# Designing a minibinder against a Flavobacterium GreA/GreB domain protein

The target is a Flavobacterium protein containing a transcription elongation factor GreA/GreB C-terminal domain. The binding site runs across several strands and the neighboring short helices and loops, mixing hydrophobic and charged side chains.

Target sequence: MNPIPTLTLNDYTILRDLIKNNTDARIAKEVNQLSSELNRAIIDKTDKPIAETIVQINSNVEVEDIKTGQKLKIKIVLPRESNVKEGKISVFAPLSVALIGFSKNDEVVWEMPAGVKNIKIVEVTN

Starting binder, a 90-residue helical design: QNVSEFIFILEIFLEYIQIILLQFDIDIGPSDELYEKFMSMYDRAIKLLILVKEDEEVDEEAEEEVDKLVKEFYKLSDKFEEKLEKYRKQ

Computed backbone of the complex, before any changes:
Amino acid sequence: MNPIPTLTLNDYTILRDLIKNNTDARIAKEVNQLSSELNRAIIDKTDKPIAETIVQINSNVEVEDIKTGQKLKIKIVLPRESNVKEGKISVFAPLSVALIGFSKNDEVVWEMPAGVKNIKIVEVTN
Amino acid sequence: QNVSEFIFILEIFLEYIQIILLQFDIDIGPSDELYEKFMSMYDRAIKLLILVKEDEEVDEEAEEEVDKLVKEFYKLSDKFEEKLEKYRKQ
Repeated sequence: MNPIPTLTLNDYTILRDLIKNNTDARIAKEVNQLSSELNRAIIDKTDKPIAETIVQINSNVEVEDIKTGQKLKIKIVLPRESNVKEGKISVFAPLSVALIGFSKNDEVVWEMPAGVKNIKIVEVTN
Repeated sequence: QNVSEFIFILEIFLEYIQIILLQFDIDIGPSDELYEKFMSMYDRAIKLLILVKEDEEVDEEAEEEVDKLVKEFYKLSDKFEEKLEKYRKQ
């Protein structure tokens, strides 16, 4: 289970609108997982630099498998901007849900069908 | 031949297939033949991941299967992107 995420007000508002407007039963699990994270999130309403270090919509994120040191670079995007060949990962994807609201050096849990994996956020660029 | 590195590669591959399946649900719709091909690929990758985790070993058959899956993924992804562009331009 991940620690408590911190979201900008802007991202929180956009993500809540996406959840509200997605009624397709086949993505209900992914939508509910994101909603659960938003329900427990701390909302940062300030204009502080910390909003620039938080993984958010349009963040370029580098993650590292803690066991192997292997790295993966992705960009977190809105659902219709998704493109796996360009590394653009929908906010509804399990990996995106694991990362949103966390910062450089945080360790998060990525849940997958074959188990869970601990990954480290190595870099965030907004 | 690091087993943990091979496992991570498979895990990323599965995430990418899952993202494509989600995009089918959002952008294209439920009854597309290409969707079933990605589902089949997902099932094959899951079986391979489970086998490698149980064996704690990567042999030539596992490496060949991943190579085959990756080749199929690129072909199907090209078709998927073409179809997606058509839907997004409407």

All structures and binding outcomes here are computer predictions, not measurements. Each design is made from the best one so far, the incumbent, and compared with it.

## 1. p.Phe8Trp

The calculation strongly favors p.Phe8Trp, which becomes the incumbent. In the binder's first helix, Phe8 rests against target Asp65, Gln70, Trp110 and Lys117. Tryptophan keeps these neighbors, reaches target Lys71 and Leu72, and hydrogen-bonds to the Lys71 backbone. The larger ring probably fills the site better, while its NH offers a donor that phenylalanine lacks.

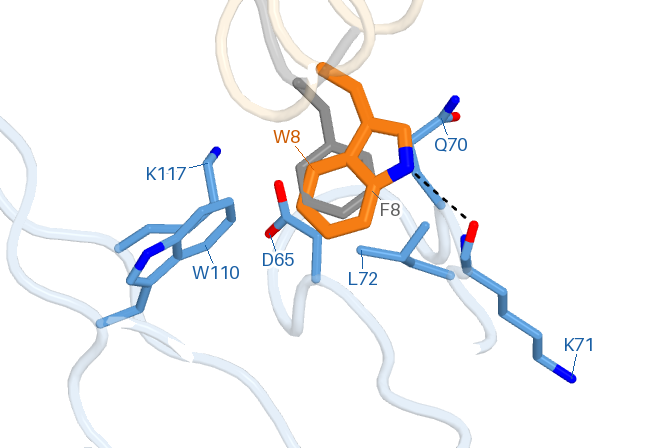
The p.Phe8Trp substitution beside target Asp65, Gln70, Lys71, Leu72, Trp110 and Lys117, with the old side chain gray, the new one orange and target residues blue. The close-ups each come from a single predicted structure, whose polar contacts are dashed; the text follows the consensus of the predictions, so the two can differ.

## 2. p.Asp25Thr

The substitution p.Asp25Thr is favored and carried forward. Late in the first helix, Asp25 touches target Ile27 and forms a salt bridge with target Arg26. Threonine gives up the bridge and lies against target Asp24 and Ile27, while binder Ile26 gains contact with target Asn22. A neutral side chain with a methyl group may better suit a spot between an acid and a hydrophobe.

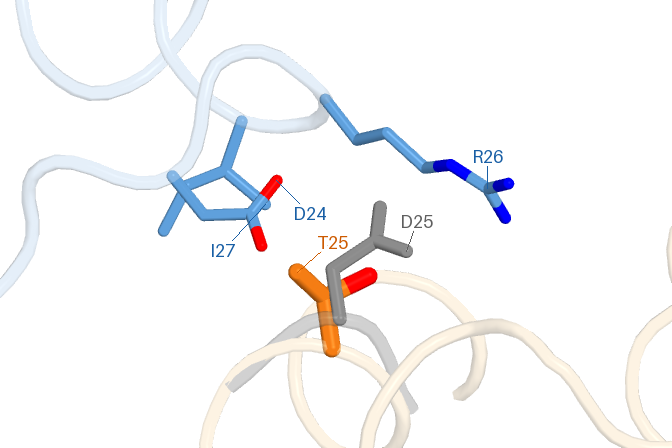
The p.Asp25Thr substitution with target Asp24, Arg26 and Ile27.

## 3. p.Glu15Phe

With p.Glu15Phe, the design is strongly disfavored. Midway along the first helix, Glu15 meets target Pro94 and hydrogen-bonds to target Trp110 and the Leu95 backbone. Phenylalanine contacts target Leu72, Ile89, Leu95 and Trp110 but can make neither bond. The surroundings look hydrophobic, yet their polar groups apparently need an acceptor.

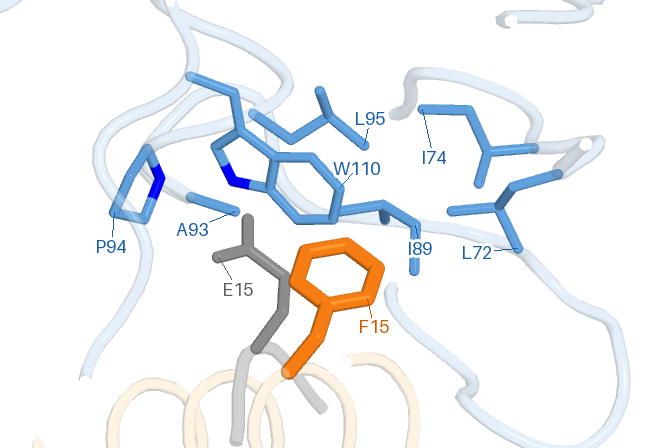
The p.Glu15Phe substitution among target Leu72, Ile74, Ile89, Ala93, Pro94, Leu95 and Trp110.

## 4. p.Tyr16Leu

The calculation disfavors p.Tyr16Leu, so tyrosine stays. Both side chains touch target Val84 from the first helix, and that contact alone does not explain the result. Elsewhere, binder Glu81 loses a salt bridge to target Lys85. The broader aromatic ring may support this edge of the interface better.

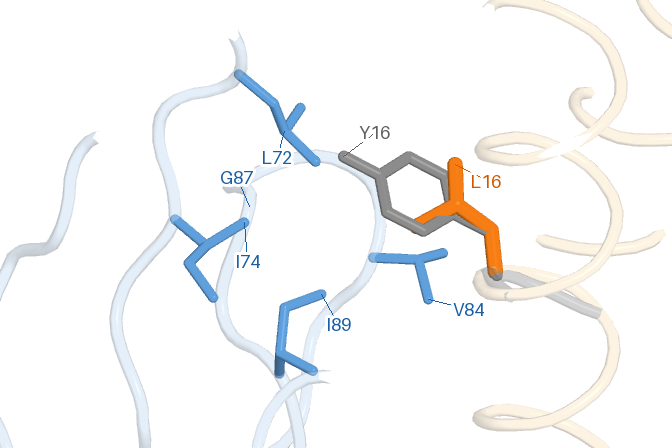
The p.Tyr16Leu substitution near target Leu72, Ile74, Val84, Gly87 and Ile89.

## 5. p.Ile26Glu

The p.Ile26Glu design is heavily disfavored. Near the end of the first helix, Ile26 nestles among target Asn22, Ile27, Pro79 and Phe92. Glutamate holds no consistent contact, and the pose changes, bringing binder Gln23 against target Ser82. A charge is probably too costly to bury in this largely nonpolar pocket.

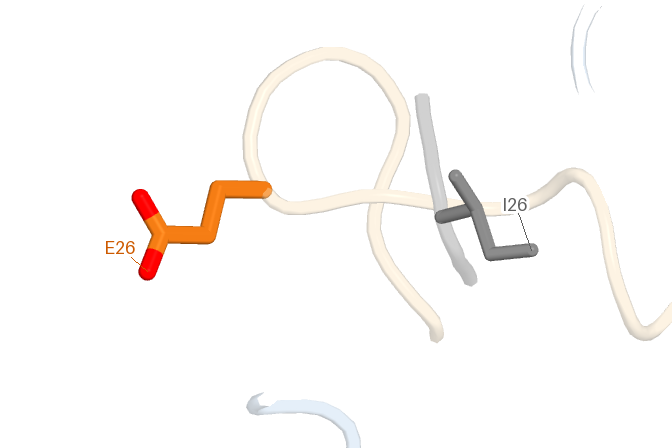
The p.Ile26Glu substitution, with the old binder laid onto the new pose and no target residue close enough to draw.

## 6. p.Trp8Ser

The calculation strongly disfavors p.Trp8Ser. Binder Trp8 spans the surface from target Asp65 and Gln70 to Trp110 and Lys117, but with serine the binder has no reliably predicted placement. Tryptophan outranks both phenylalanine and serine here, suggesting that a large ring anchors the helix.

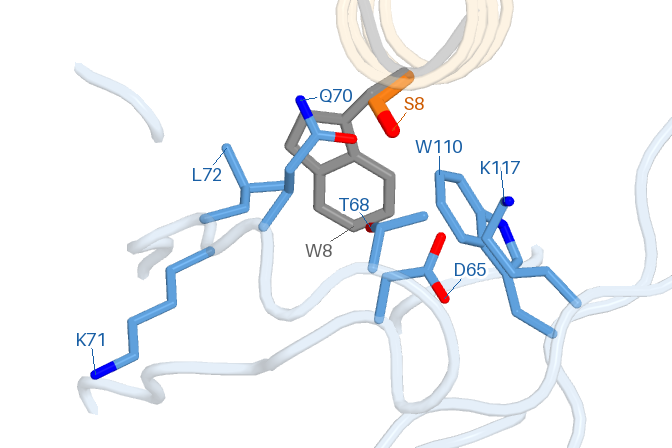
The p.Trp8Ser variant laid onto the earlier pose, with target Asp65, Thr68, Gln70, Lys71, Leu72, Trp110 and Lys117.

## 7. p.Ile28Leu

The calculation is indifferent to p.Ile28Leu, and the incumbent stands. Neither isomer maintains contact with the target from the end of the first helix, which likely explains the tolerance.

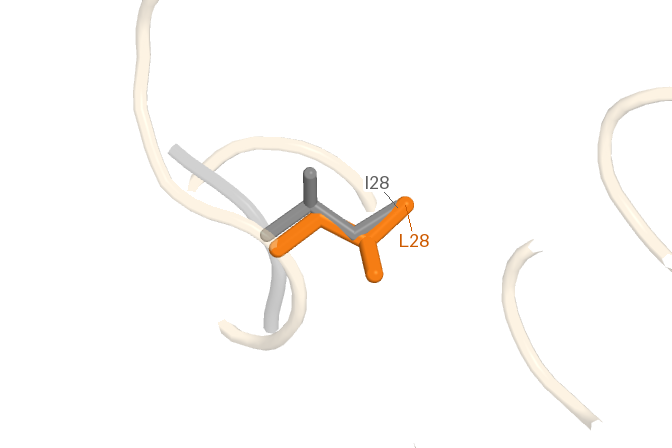
The p.Ile28Leu substitution, with no target residue close enough to draw.

## 8. p.Ser4Asp/p.Gln18Leu/p.Tyr35Gln

The combination p.Ser4Asp/p.Gln18Leu/p.Tyr35Gln is favored and becomes the incumbent. Early in the first helix, Asp4 keeps serine's contact with target Thr68 and adds a salt bridge to target Lys67. Binder Leu18 replaces glutamine's hydrogen bond to target Glu30 with packing, and stays against target Pro94. In the second helix, Gln35 hydrogen-bonds to target Arg26, which tyrosine simply leaned on.

Meanwhile, binder Trp8 trades target Lys71 and its hydrogen bond for contact with Ile119, and binder Glu15 loses its bond to target Trp110. The new charge pair and the nonpolar cover over the proline could both help, but this design cannot apportion credit.

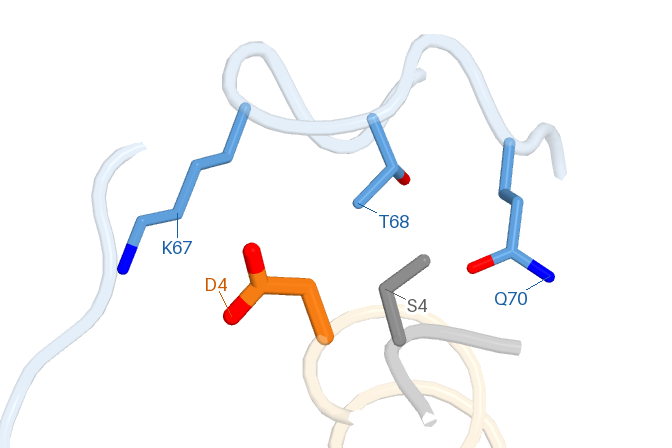
The p.Ser4Asp substitution with target Lys67, Thr68 and Gln70.

## 9. p.Gln35Glu

Neither favored nor disfavored, p.Gln35Glu is not adopted. It converts the second helix's hydrogen bond with target Arg26 into a salt bridge. The added attraction may be offset by the cost of drawing charged groups away from water.

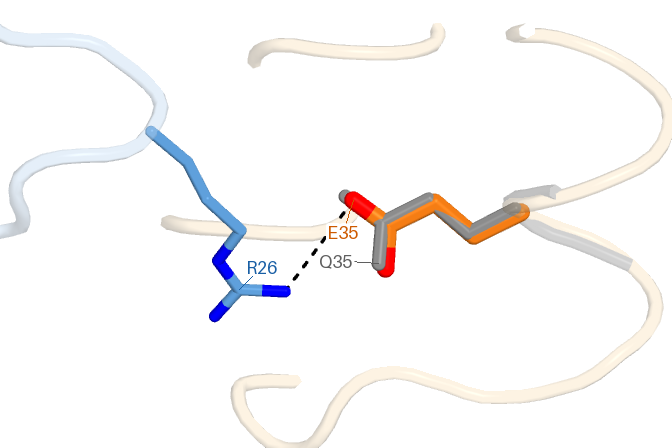
The p.Gln35Glu substitution with target Arg26.

## 10. p.Glu15Phe

Made on the current incumbent, p.Glu15Phe is again strongly disfavored. The ring touches target Ile89, Ala93, Leu95 and Trp110, but glutamate's Pro94 contact and bond to the Leu95 backbone disappear. This incumbent already lacks the hydrogen bond to target Trp110, so the backbone bond looks like the more important one.

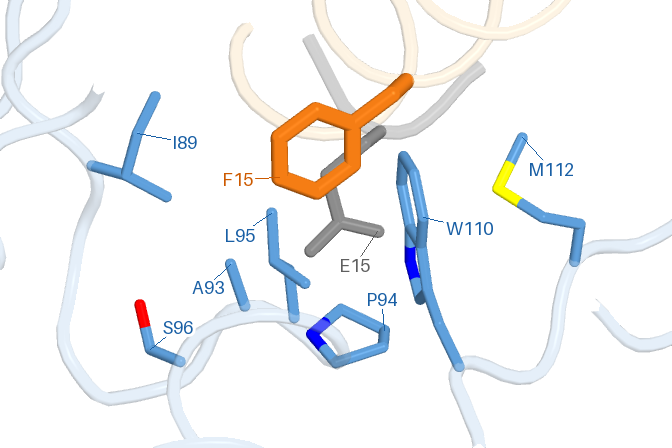
The p.Glu15Phe substitution among target Ile89, Ala93, Pro94, Leu95, Ser96, Trp110 and Met112.

## 11. p.Tyr74Phe

The p.Tyr74Phe design comes out level with the incumbent, which is retained. Either ring only grazes target Lys85 from the third helix, so the hydroxyl seems to contribute little.

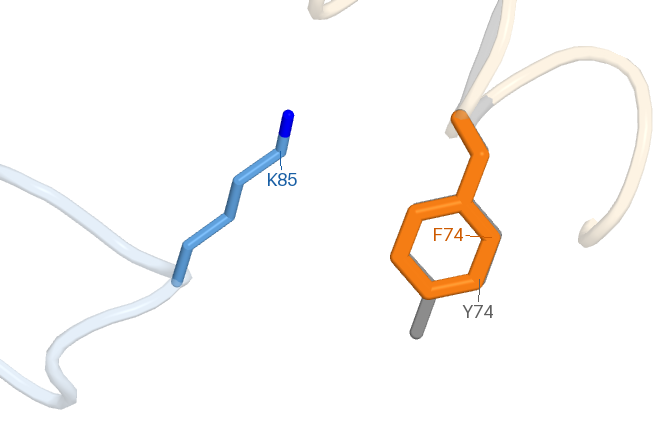
The p.Tyr74Phe substitution with target Lys85.

## 12. p.Glu5Leu/p.Ile20Ala/p.Tyr42Leu

The calculation heavily disfavors p.Glu5Leu/p.Ile20Ala/p.Tyr42Leu. In the first helix, Leu5 only brushes target Gln70 and Lys71, whereas glutamate rests on Gln70, and Ala20 loses isoleucine's contact with target Val84. In the second, Leu42 loses tyrosine's faint touch on target Pro113. Binder Ile26 also parts from target Arg80. Reduced packing is a plausible cause, though no single substitution can be blamed.

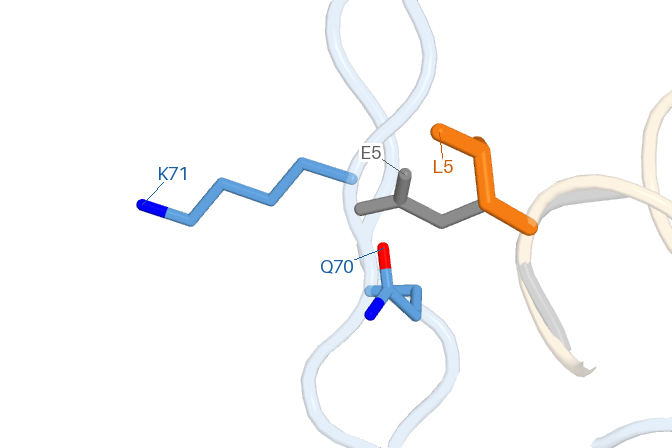
The p.Glu5Leu substitution with target Gln70 and Lys71, the old binder laid onto the new pose.

## 13. p.Leu18Met/p.Ser31Asp/p.Tyr42Ile

Together, p.Leu18Met/p.Ser31Asp/p.Tyr42Ile are disfavored. Binder Met18 keeps target Pro94 but exchanges Glu30 for Pro113. In the loop after the first helix, Asp31 skims target Arg26 just as serine does, while binder Ile42 loses tyrosine's marginal contact with target Pro113. Binder Ile26 loses its backbone hydrogen bond to target Arg80, and binder Arg88 sits close to that same positive charge. These shifts may contribute, but the substitutions' individual effects are unresolved.

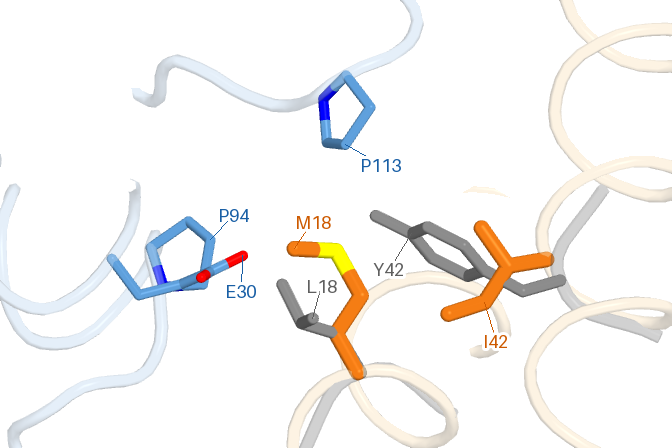
The p.Leu18Met and p.Tyr42Ile substitutions with target Glu30, Pro94 and Pro113.

## 14. p.Glu5Ser/p.Glu15Leu/p.Gln23Phe

The calculation strongly disfavors p.Glu5Ser/p.Glu15Leu/p.Gln23Phe, all in the first helix. Binder Ser5 hydrogen-bonds to target Gln70 in place of glutamate's packing. Binder Leu15 still touches target Leu95 and Trp110 but cannot bond to the Leu95 backbone, and binder Phe23 forfeits glutamine's bond to the target Ser82 backbone. Losing these polar anchors fits the earlier results at position 15, although their separate costs are unknown.

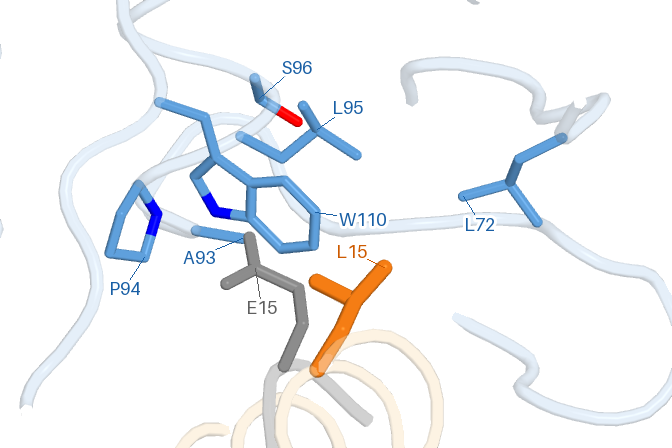
The p.Glu15Leu substitution among target Leu72, Ala93, Pro94, Leu95, Ser96 and Trp110.

## 15. p.Gln35Tyr

The reversion p.Gln35Tyr makes no appreciable difference to the calculation, so glutamine stays. Tyrosine leans on target Arg26 instead of hydrogen-bonding to it. This suggests that the gain in design 8 comes from binder Asp4, Leu18 or both.

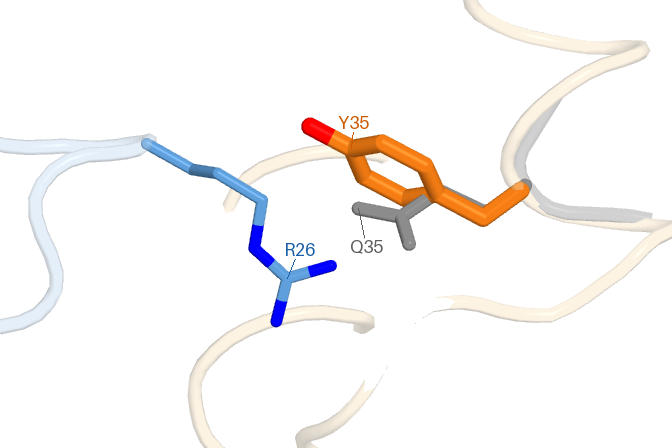
The p.Gln35Tyr substitution with target Arg26.

## 16. p.Glu15Asp/p.Leu49Glu/p.Glu81Ile

The p.Glu15Asp/p.Leu49Glu/p.Glu81Ile design is heavily disfavored. In the incumbent, Glu15 bonds to the target Leu95 backbone, Leu49 in the second helix touches target Ala114, and Glu81 in the third grazes target Asn83 and Lys85. The variant yields no trustworthy docked structure. Aspartate may be too short to reach the backbone, or the charge at position 49 may disrupt packing, but neither idea is tested alone.

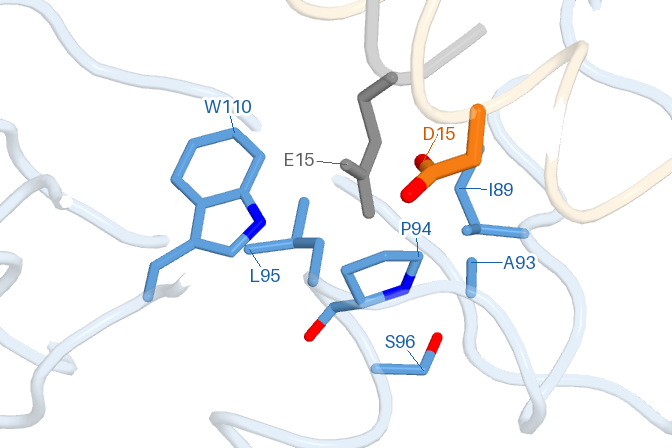
The p.Glu15Asp substitution with target Ile89, Ala93, Pro94, Leu95, Ser96 and Trp110.

## The best design and what the target prefers

Design 8 is the best overall, carrying p.Ser4Asp/p.Phe8Trp/p.Gln18Leu/p.Asp25Thr/p.Tyr35Gln. The calculation favors it by a wide margin over the starting binder and predicts its interface with confidence.

Final sequence: QNVDEFIWILEIFLEYILIILLQFTIDIGPSDELQEKFMSMYDRAIKLLILVKEDEEVDEEAEEEVDKLVKEFYKLSDKFEEKLEKYRKQ

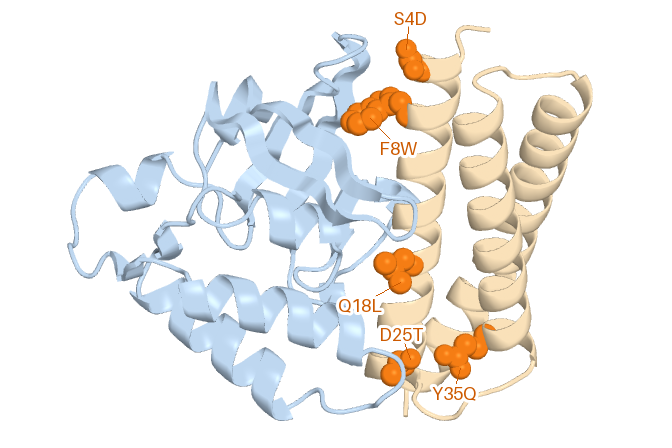
The whole final complex, with the target pale blue, the binder pale orange and side chains that differ from the start as orange spheres.

The predictions favor an interface carried mainly by the binder's first helix. Position 8 wants a large aromatic, tryptophan being the best tried, beside target Trp110 and Lys117. Position 15 wants glutamate, which reaches the target Leu95 backbone, and position 26 a hydrophobe such as isoleucine against target Ile27, Pro79 and Phe92.

Around these anchors, tyrosine is preferred to leucine at binder position 16, and threonine to aspartate at 25. Asp4 near target Lys67 and Leu18 over target Pro94 are supported as a pair. Binder Ile12, Ile19, Ile20 and Leu22 supply further modelled packing, though none is tested alone. Positions 28, 35 and 74 tolerate the alternatives tried.

The predictions argue against a small residue at binder position 8, a hydrophobe at 15 or an acid at 26. They also give little reason to pursue a salt bridge to target Arg26, since losing one at position 25 accompanies a gain and adding one at 35 brings no benefit.